The target is the PINc domain of endoribonuclease Nob1 from Archaeoglobus fulgidus.

Target sequence: EVHVIDSSAIFQRKAVYRNMVTVPEVVAEILDEASALYFSVKNFRVEEASPESVEEVKEAARKTGDIHKLSDTDIKVLAKALDEIKKGNEVVLVTDDYAIQN

Starting nanobody, numbered sequentially along the chain: QLQLVESGGGLVQAGGSMRLSCAASGSISDSILGWHRQAPGKQRELVAAIIGGLNIYDDSVKGRFTISRDNTKNTVYLQMNSLKVEDTAVYYCARYRVNEPGPGYWGQGTQVTVSS

All structures and binding effects here are computed, not measured.

## Mutant 1: G52→A

Problem: If the starting nanobody acquires G52→A in CDR2, which way does binding move?

Solution: Probably nowhere; predicted binding stays flat. The starting design has no reliable pose to compare contacts with. A52 rests against target L78 and I100, but the start remains the running best.

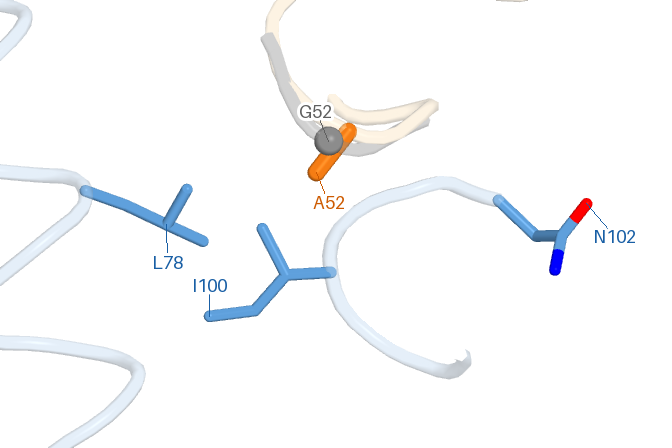
G52→A, with the old residue gray, the new one orange, and target L78, I100 and N102 blue. These views use one predicted model apiece and draw its polar contacts as dashes; a bond that most other predictions lack is treated as absent in the text.

## Mutant 2: Y96→N

Problem: What does Y96→N in CDR3 do to affinity?

Solution: It raises predicted affinity greatly, and this mutant becomes the running best. A defined pose emerges, with N96 touching target V91 and hydrogen bonding to its backbone. A short amide plausibly suits the exposed edge of this target strand.

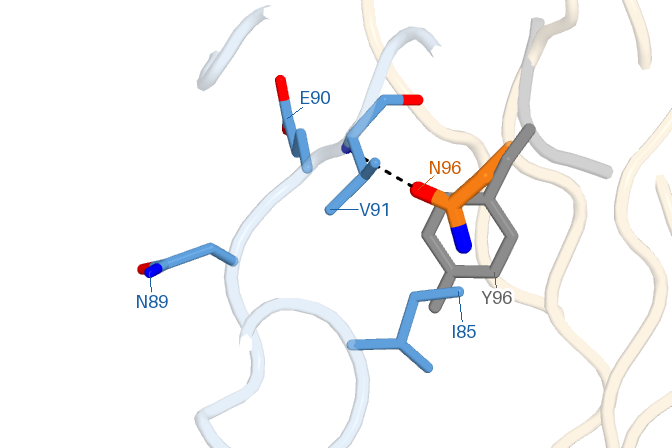
Y96→N beside target I85, N89, E90 and V91.

## Mutant 3: R97→M

Problem: Is R97→M in CDR3 beneficial for engaging the target?

Solution: No, it is predicted to be inconsequential. Like arginine, methionine lies against target V92 and pairs its backbone with target V91 and L93. Such pairing needs no positive charge.

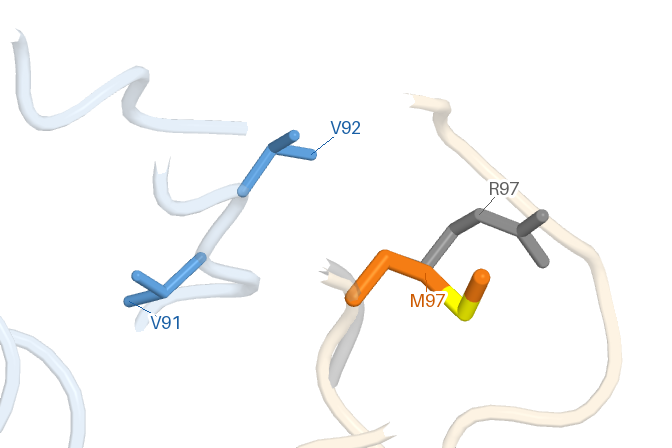
R97→M beside target V91 and V92.

## Mutant 4: P103→S

Problem: Is the CDR3 mutant P103→S likely to gain or lose affinity?

Solution: Likely neither; computed affinity holds. Proline and serine both merely graze target E1 and E90.

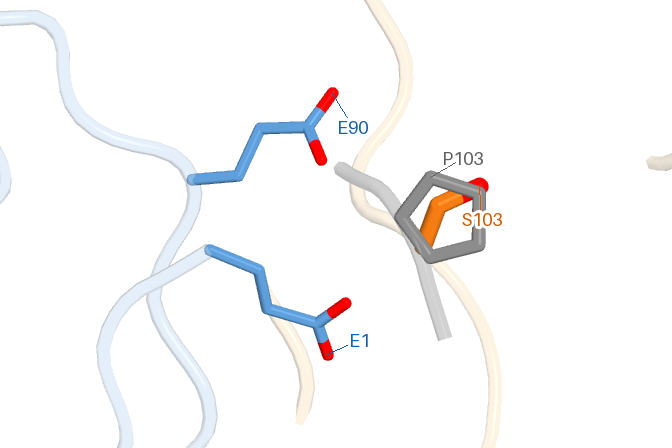
P103→S near target E1 and E90.

## Mutant 5: G104→R

Problem: Does G104→R in CDR3 make the nanobody stick better?

Solution: No, modelled binding stays roughly where it was. Arginine keeps glycine's backbone hydrogen bond to target E90 and adds bonds to the backbone of target G88 and N89. However, binder R97 loses its pairing with target V91, perhaps cancelling the gains.

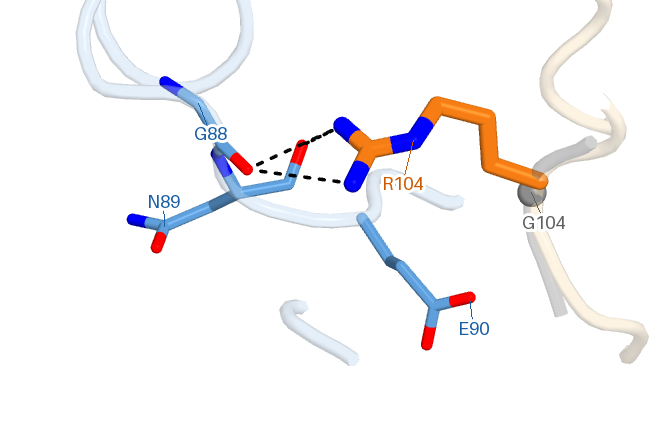
G104→R with target G88, N89 and E90.

## Mutant 6: P101→D

Problem: Suppose the running best acquires P101→D in CDR3: where does binding go?

Solution: It is expected to stay level. Proline skims target E1, H3 and V92, while aspartate hydrogen bonds to target H3 and meets Y17. Closer contact alone brings no clear benefit.

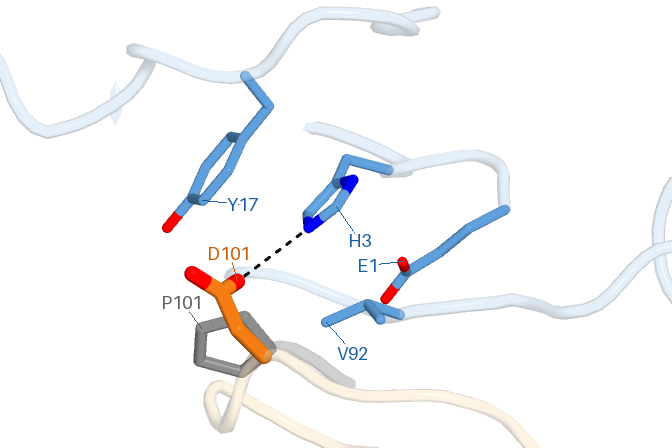
P101→D with target E1, H3, Y17 and V92.

## Mutant 7: G52→V, I56→W, N96→L

Problem: What do G52→V and I56→W in CDR2, plus N96→L in CDR3, do to affinity?

Solution: They lower predicted affinity sharply, and the pose becomes uncertain. Previously, binder I56 sat against target helix residues E56, V57 and L82. Tryptophan may be too bulky there, and leucine cannot make asparagine's side-chain hydrogen bond to target V91, but no single mutation can be blamed.

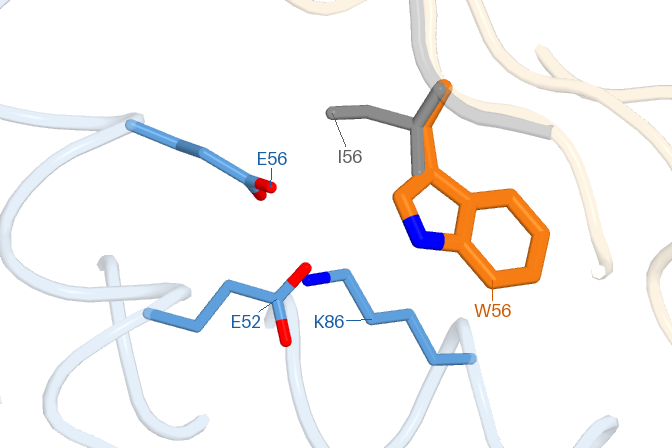
I56→W, with the old binder laid onto the new pose, near target E52, E56 and K86.

## Mutant 8: N55→T

Problem: Can N55→T in CDR2 be regarded as beneficial?

Solution: No, it is predicted to be detrimental. Either residue only brushes target A60. The cost may be indirect: binder D58 and D59 now approach the like charges of target E52 and E59, and binder R97 loses its packing against target V92.

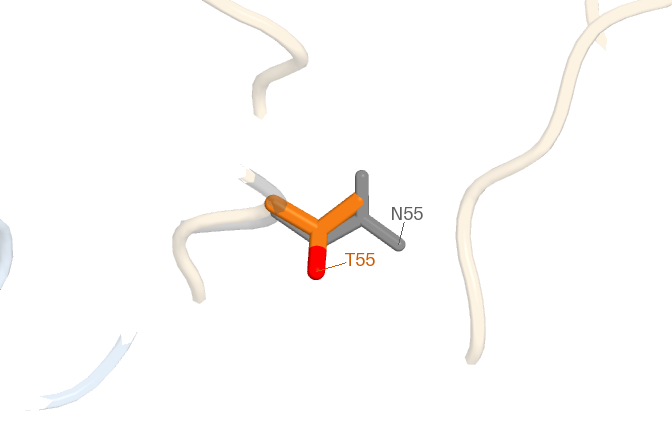
N55→T, with no target residue close enough to draw.

## Mutant 9: G102→R

Problem: Should we expect G102→R in CDR3 to gain or lose affinity?

Solution: Expect a loss. Arginine, like glycine, hardly engages the target, while binder I32 and R97 lose their packing against target I85 and V92, respectively. The loop may need glycine's flexibility.

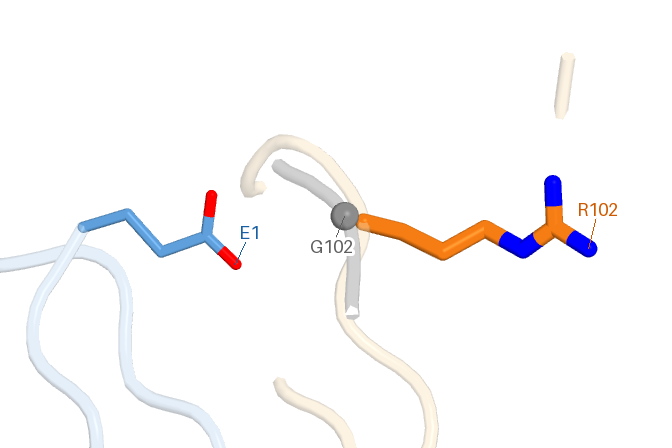
G102→R near target E1.

## Mutant 10: N99→V

Problem: Does N99→V in CDR3 give a better grip on the target?

Solution: No, predicted binding is far worse. Valine keeps the backbone pairing with target L93, extends it to T95, and adds packing against target V92 and V94. Asparagine's side-chain hydrogen bond to the target T95 backbone disappears, which may matter, though the contacts do not readily explain so large a drop.

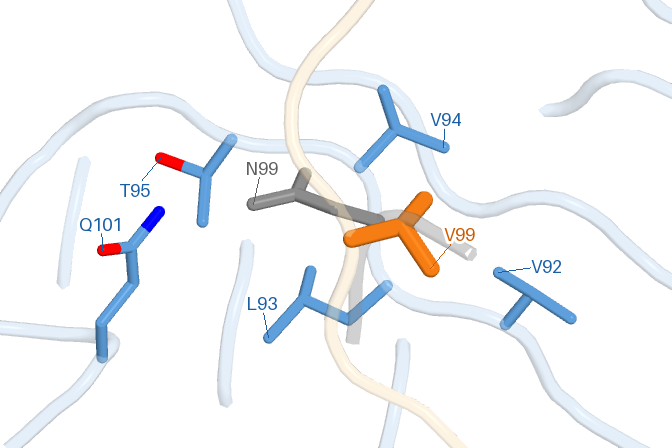
N99→V along target V92, L93, V94 and T95.

## Mutant 11: R97→V

Problem: If the running best takes on R97→V, which way does binding move?

Solution: Downward, by prediction. The contacts with target V91, V92 and L93 persist, and the contacts lost elsewhere also vanish with the harmless methionine, so they do not explain it. Valine's branching next to the backbone may fit poorly.

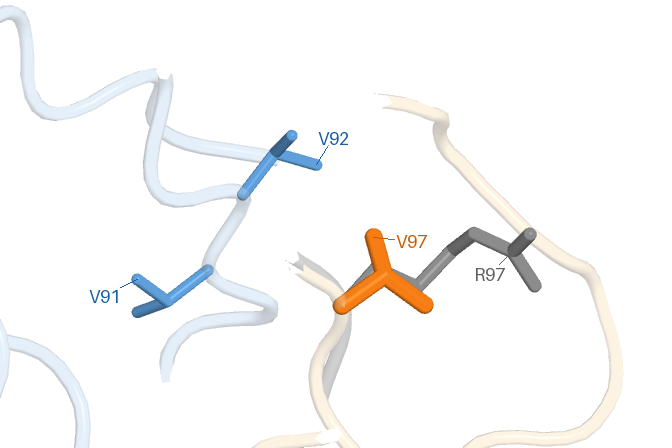
R97→V beside target V91 and V92.

## Mutant 12: E100→I

Problem: What does E100→I in CDR3 do to affinity?

Solution: Nothing meaningful; computed affinity holds steady. Charged or hydrophobic, this residue scarcely reaches target V92.

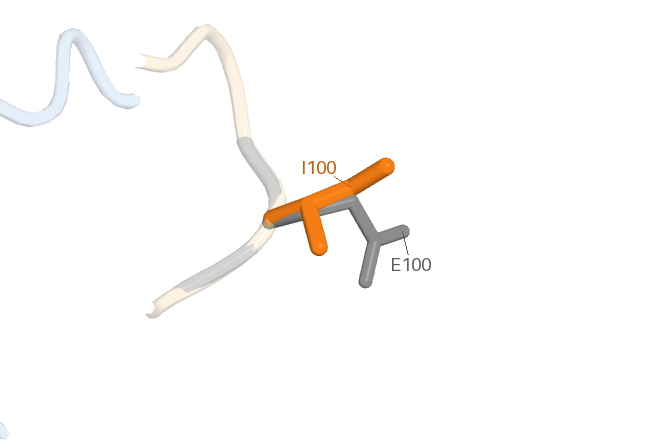
E100→I, with no target residue near enough to show.

## Mutant 13: G52→A, N55→D, R97→K

Problem: Are G52→A, N55→D and R97→K beneficial together?

Solution: Yes, predicted binding improves slightly, and all three join the running best. Binder A52 nestles against target L78 and I100, where glycine made little contact, while binder D55 and K97 keep their predecessors' contacts. The added hydrophobic packing is a plausible cause, but it is not isolated here, and G52→A alone was neutral in the starting design.

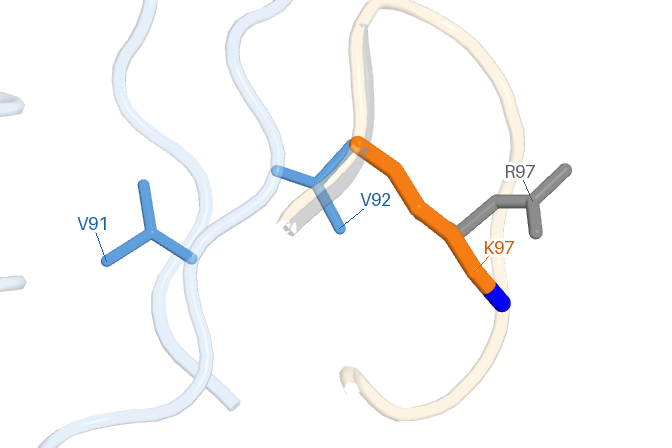
R97→K beside target V91 and V92.

## Mutant 14: D30→S, S31→P, P103→D

Problem: With D30→S and S31→P in CDR1 and P103→D in CDR3, is affinity likely to rise or fall?

Solution: It is predicted to fall steeply. Binder D103 brings negative charge near target E1 and E90, which proline only grazed. The CDR1 positions make little or no contact, though a proline could reshape that loop. Either effect may contribute.

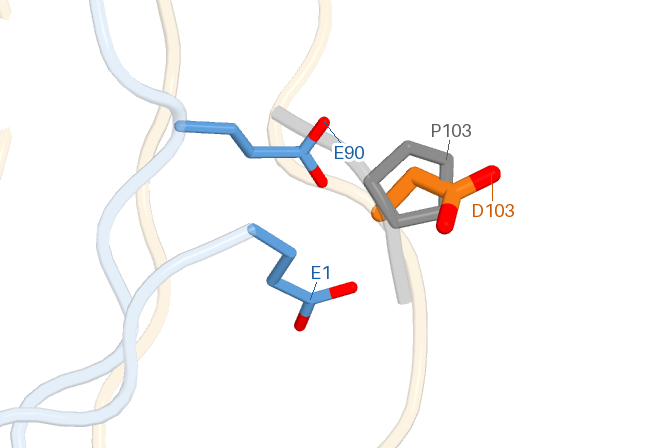
P103→D near target E1 and E90.

## Mutant 15: S31→P, L33→M, E100→D

Problem: Do S31→P and L33→M in CDR1, with E100→D in CDR3, make the nanobody stick better?

Solution: No, modelled binding is much worse. None of these positions engages the target closely, before or after. As in mutant 14, binder I51 leaves target L78 and binder I56 leaves target V57, making the shared S31→P a suspect, though an unproven one.

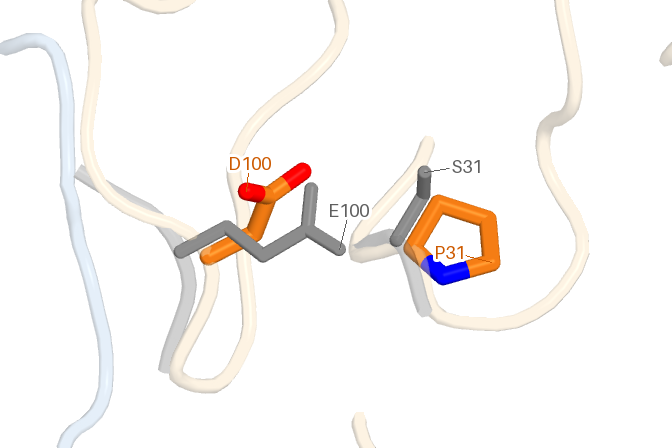
E100→D and S31→P, with no target residue close enough to draw.

## Mutant 16: K97→G

Problem: Were the running best to acquire K97→G, where would binding go?

Solution: Upward, by prediction, making this the new running best. Glycine gives up lysine's packing against target V92 but keeps the backbone bonds to target V91 and L93. The backbone seems to be what counts, and shedding the side chain may let it settle more comfortably.

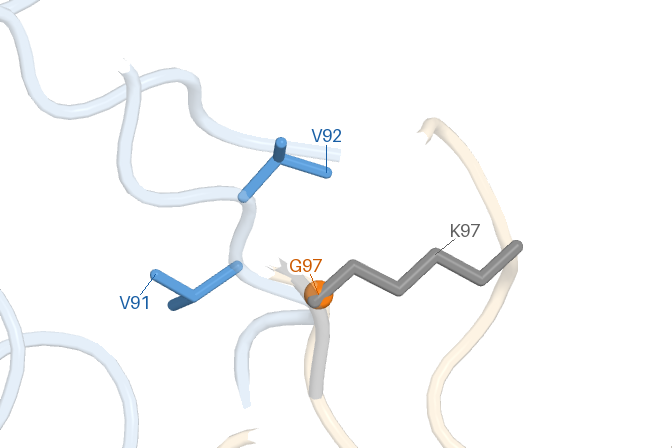
K97→G beside target V91 and V92.

## Mutant 17: A52→Y

Problem: What does A52→Y in CDR2 do to affinity?

Solution: It lowers computed affinity. Tyrosine keeps alanine's contacts, reaches target L70, L93 and T95, and hydrogen bonds to target T95 and the D96 backbone. Yet binder D30 now nears target D97, and binder I32 leaves target I85. Fitting the ring in may cost more than it returns.

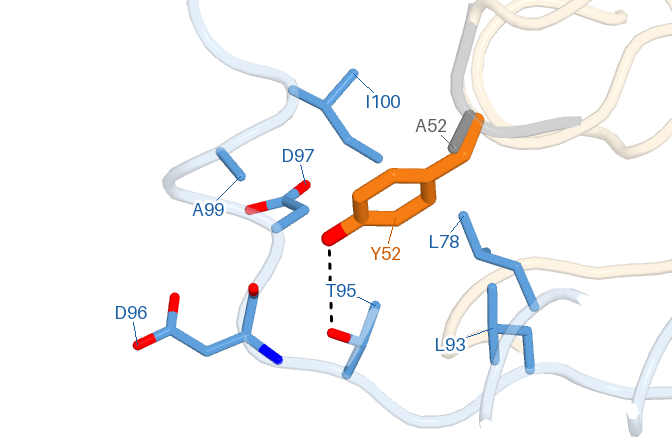
A52→Y among target L78, L93, T95, D96 and I100.

## Mutant 18: D55→N, N96→Y, P103→A

Problem: Can D55→N, N96→Y and P103→A together be counted as beneficial?

Solution: No, their predicted effect is negligible. Binder Y96 still touches target I85 and V91 but lacks asparagine's hydrogen bond. Binder A103 makes firmer contact with target E90 than proline did, and position 55 stays peripheral. The running best is unchanged.

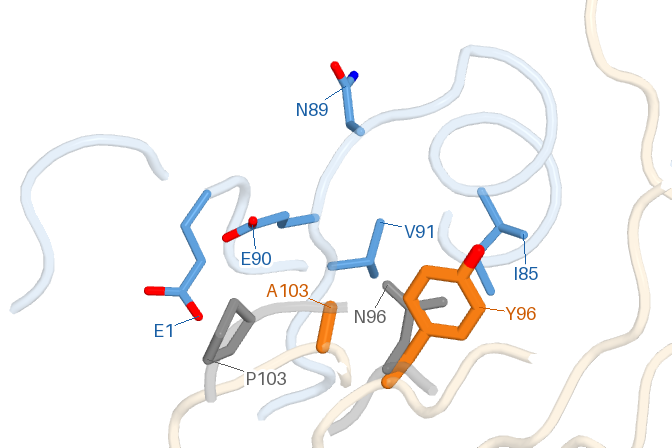
N96→Y and P103→A with target E1, I85, N89, E90 and V91.

## Mutant 19: N96→Y

Problem: Is N96→Y on its own likely to gain or lose affinity?

Solution: It is expected to lose a great deal. The hydrogen bond to target V91 again disappears, and this time binder I51 also shifts from target L78 to L82. Apparently D55→N, P103→A or both cushion the tyrosine in mutant 18, so its cost depends on context.

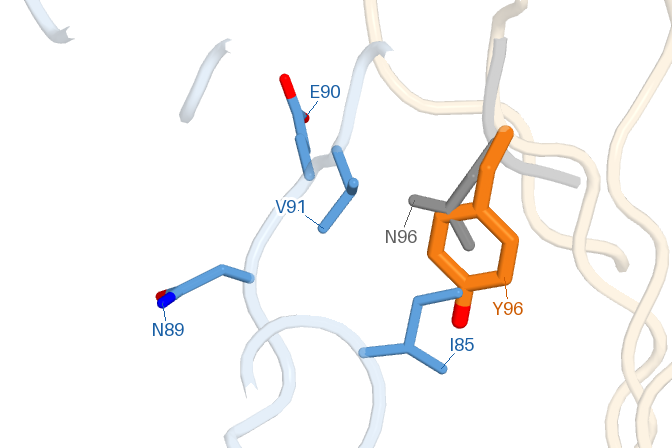
N96→Y beside target I85, N89, E90 and V91.

## What this target wants

The best design overall is mutant 16, which carries G52→A, N55→D, Y96→N and R97→G and is predicted to bind far better than the start.

Final sequence: QLQLVESGGGLVQAGGSMRLSCAASGSISDSILGWHRQAPGKQRELVAAIIAGLDIYDDSVKGRFTISRDNTKNTVYLQMNSLKVEDTAVYYCARNGVNEPGPGYWGQGTQVTVSS

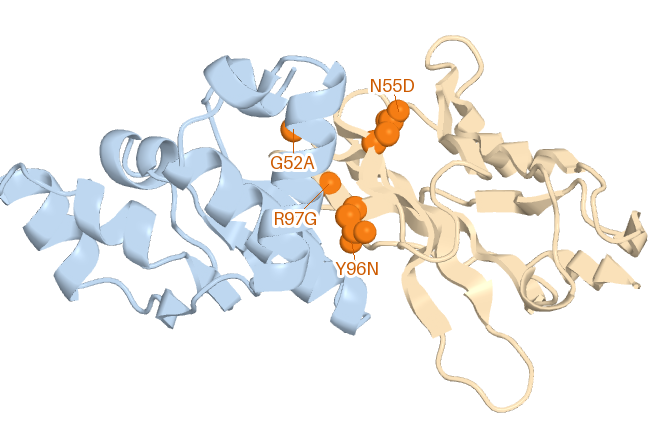
The final complex, with the target pale blue, the binder pale orange, and side chains that differ from the start as orange spheres.

The predictions favor a CDR3 that hydrogen bonds along the target backbone from V91 to T95. Asparagine suits binder positions 96 and 99, where its amide reaches that backbone. Glycine does best of the residues tried at 97, where long side chains are tolerated, and beats arginine at 102.

The target's helices take mostly aliphatic side chains in the model. Binder I51 and A52 cover target L78, with A52 also reaching target I100. Binder L54 meets target A60 and A61, and binder I56 meets target E56, V57 and L82. Binder I32 and L46 rest on target I85 and K86, and binder K62 forms a salt bridge with target E59. Of these positions, only 52 is varied alone, and there a small residue is favored over tyrosine.

The predictions argue against threonine at binder position 55, valine at 97 or 99, and, in most settings, a large hydrophobic residue at 96. More tentatively, they disfavor proline at 31 and acidic residues placed near the target's own.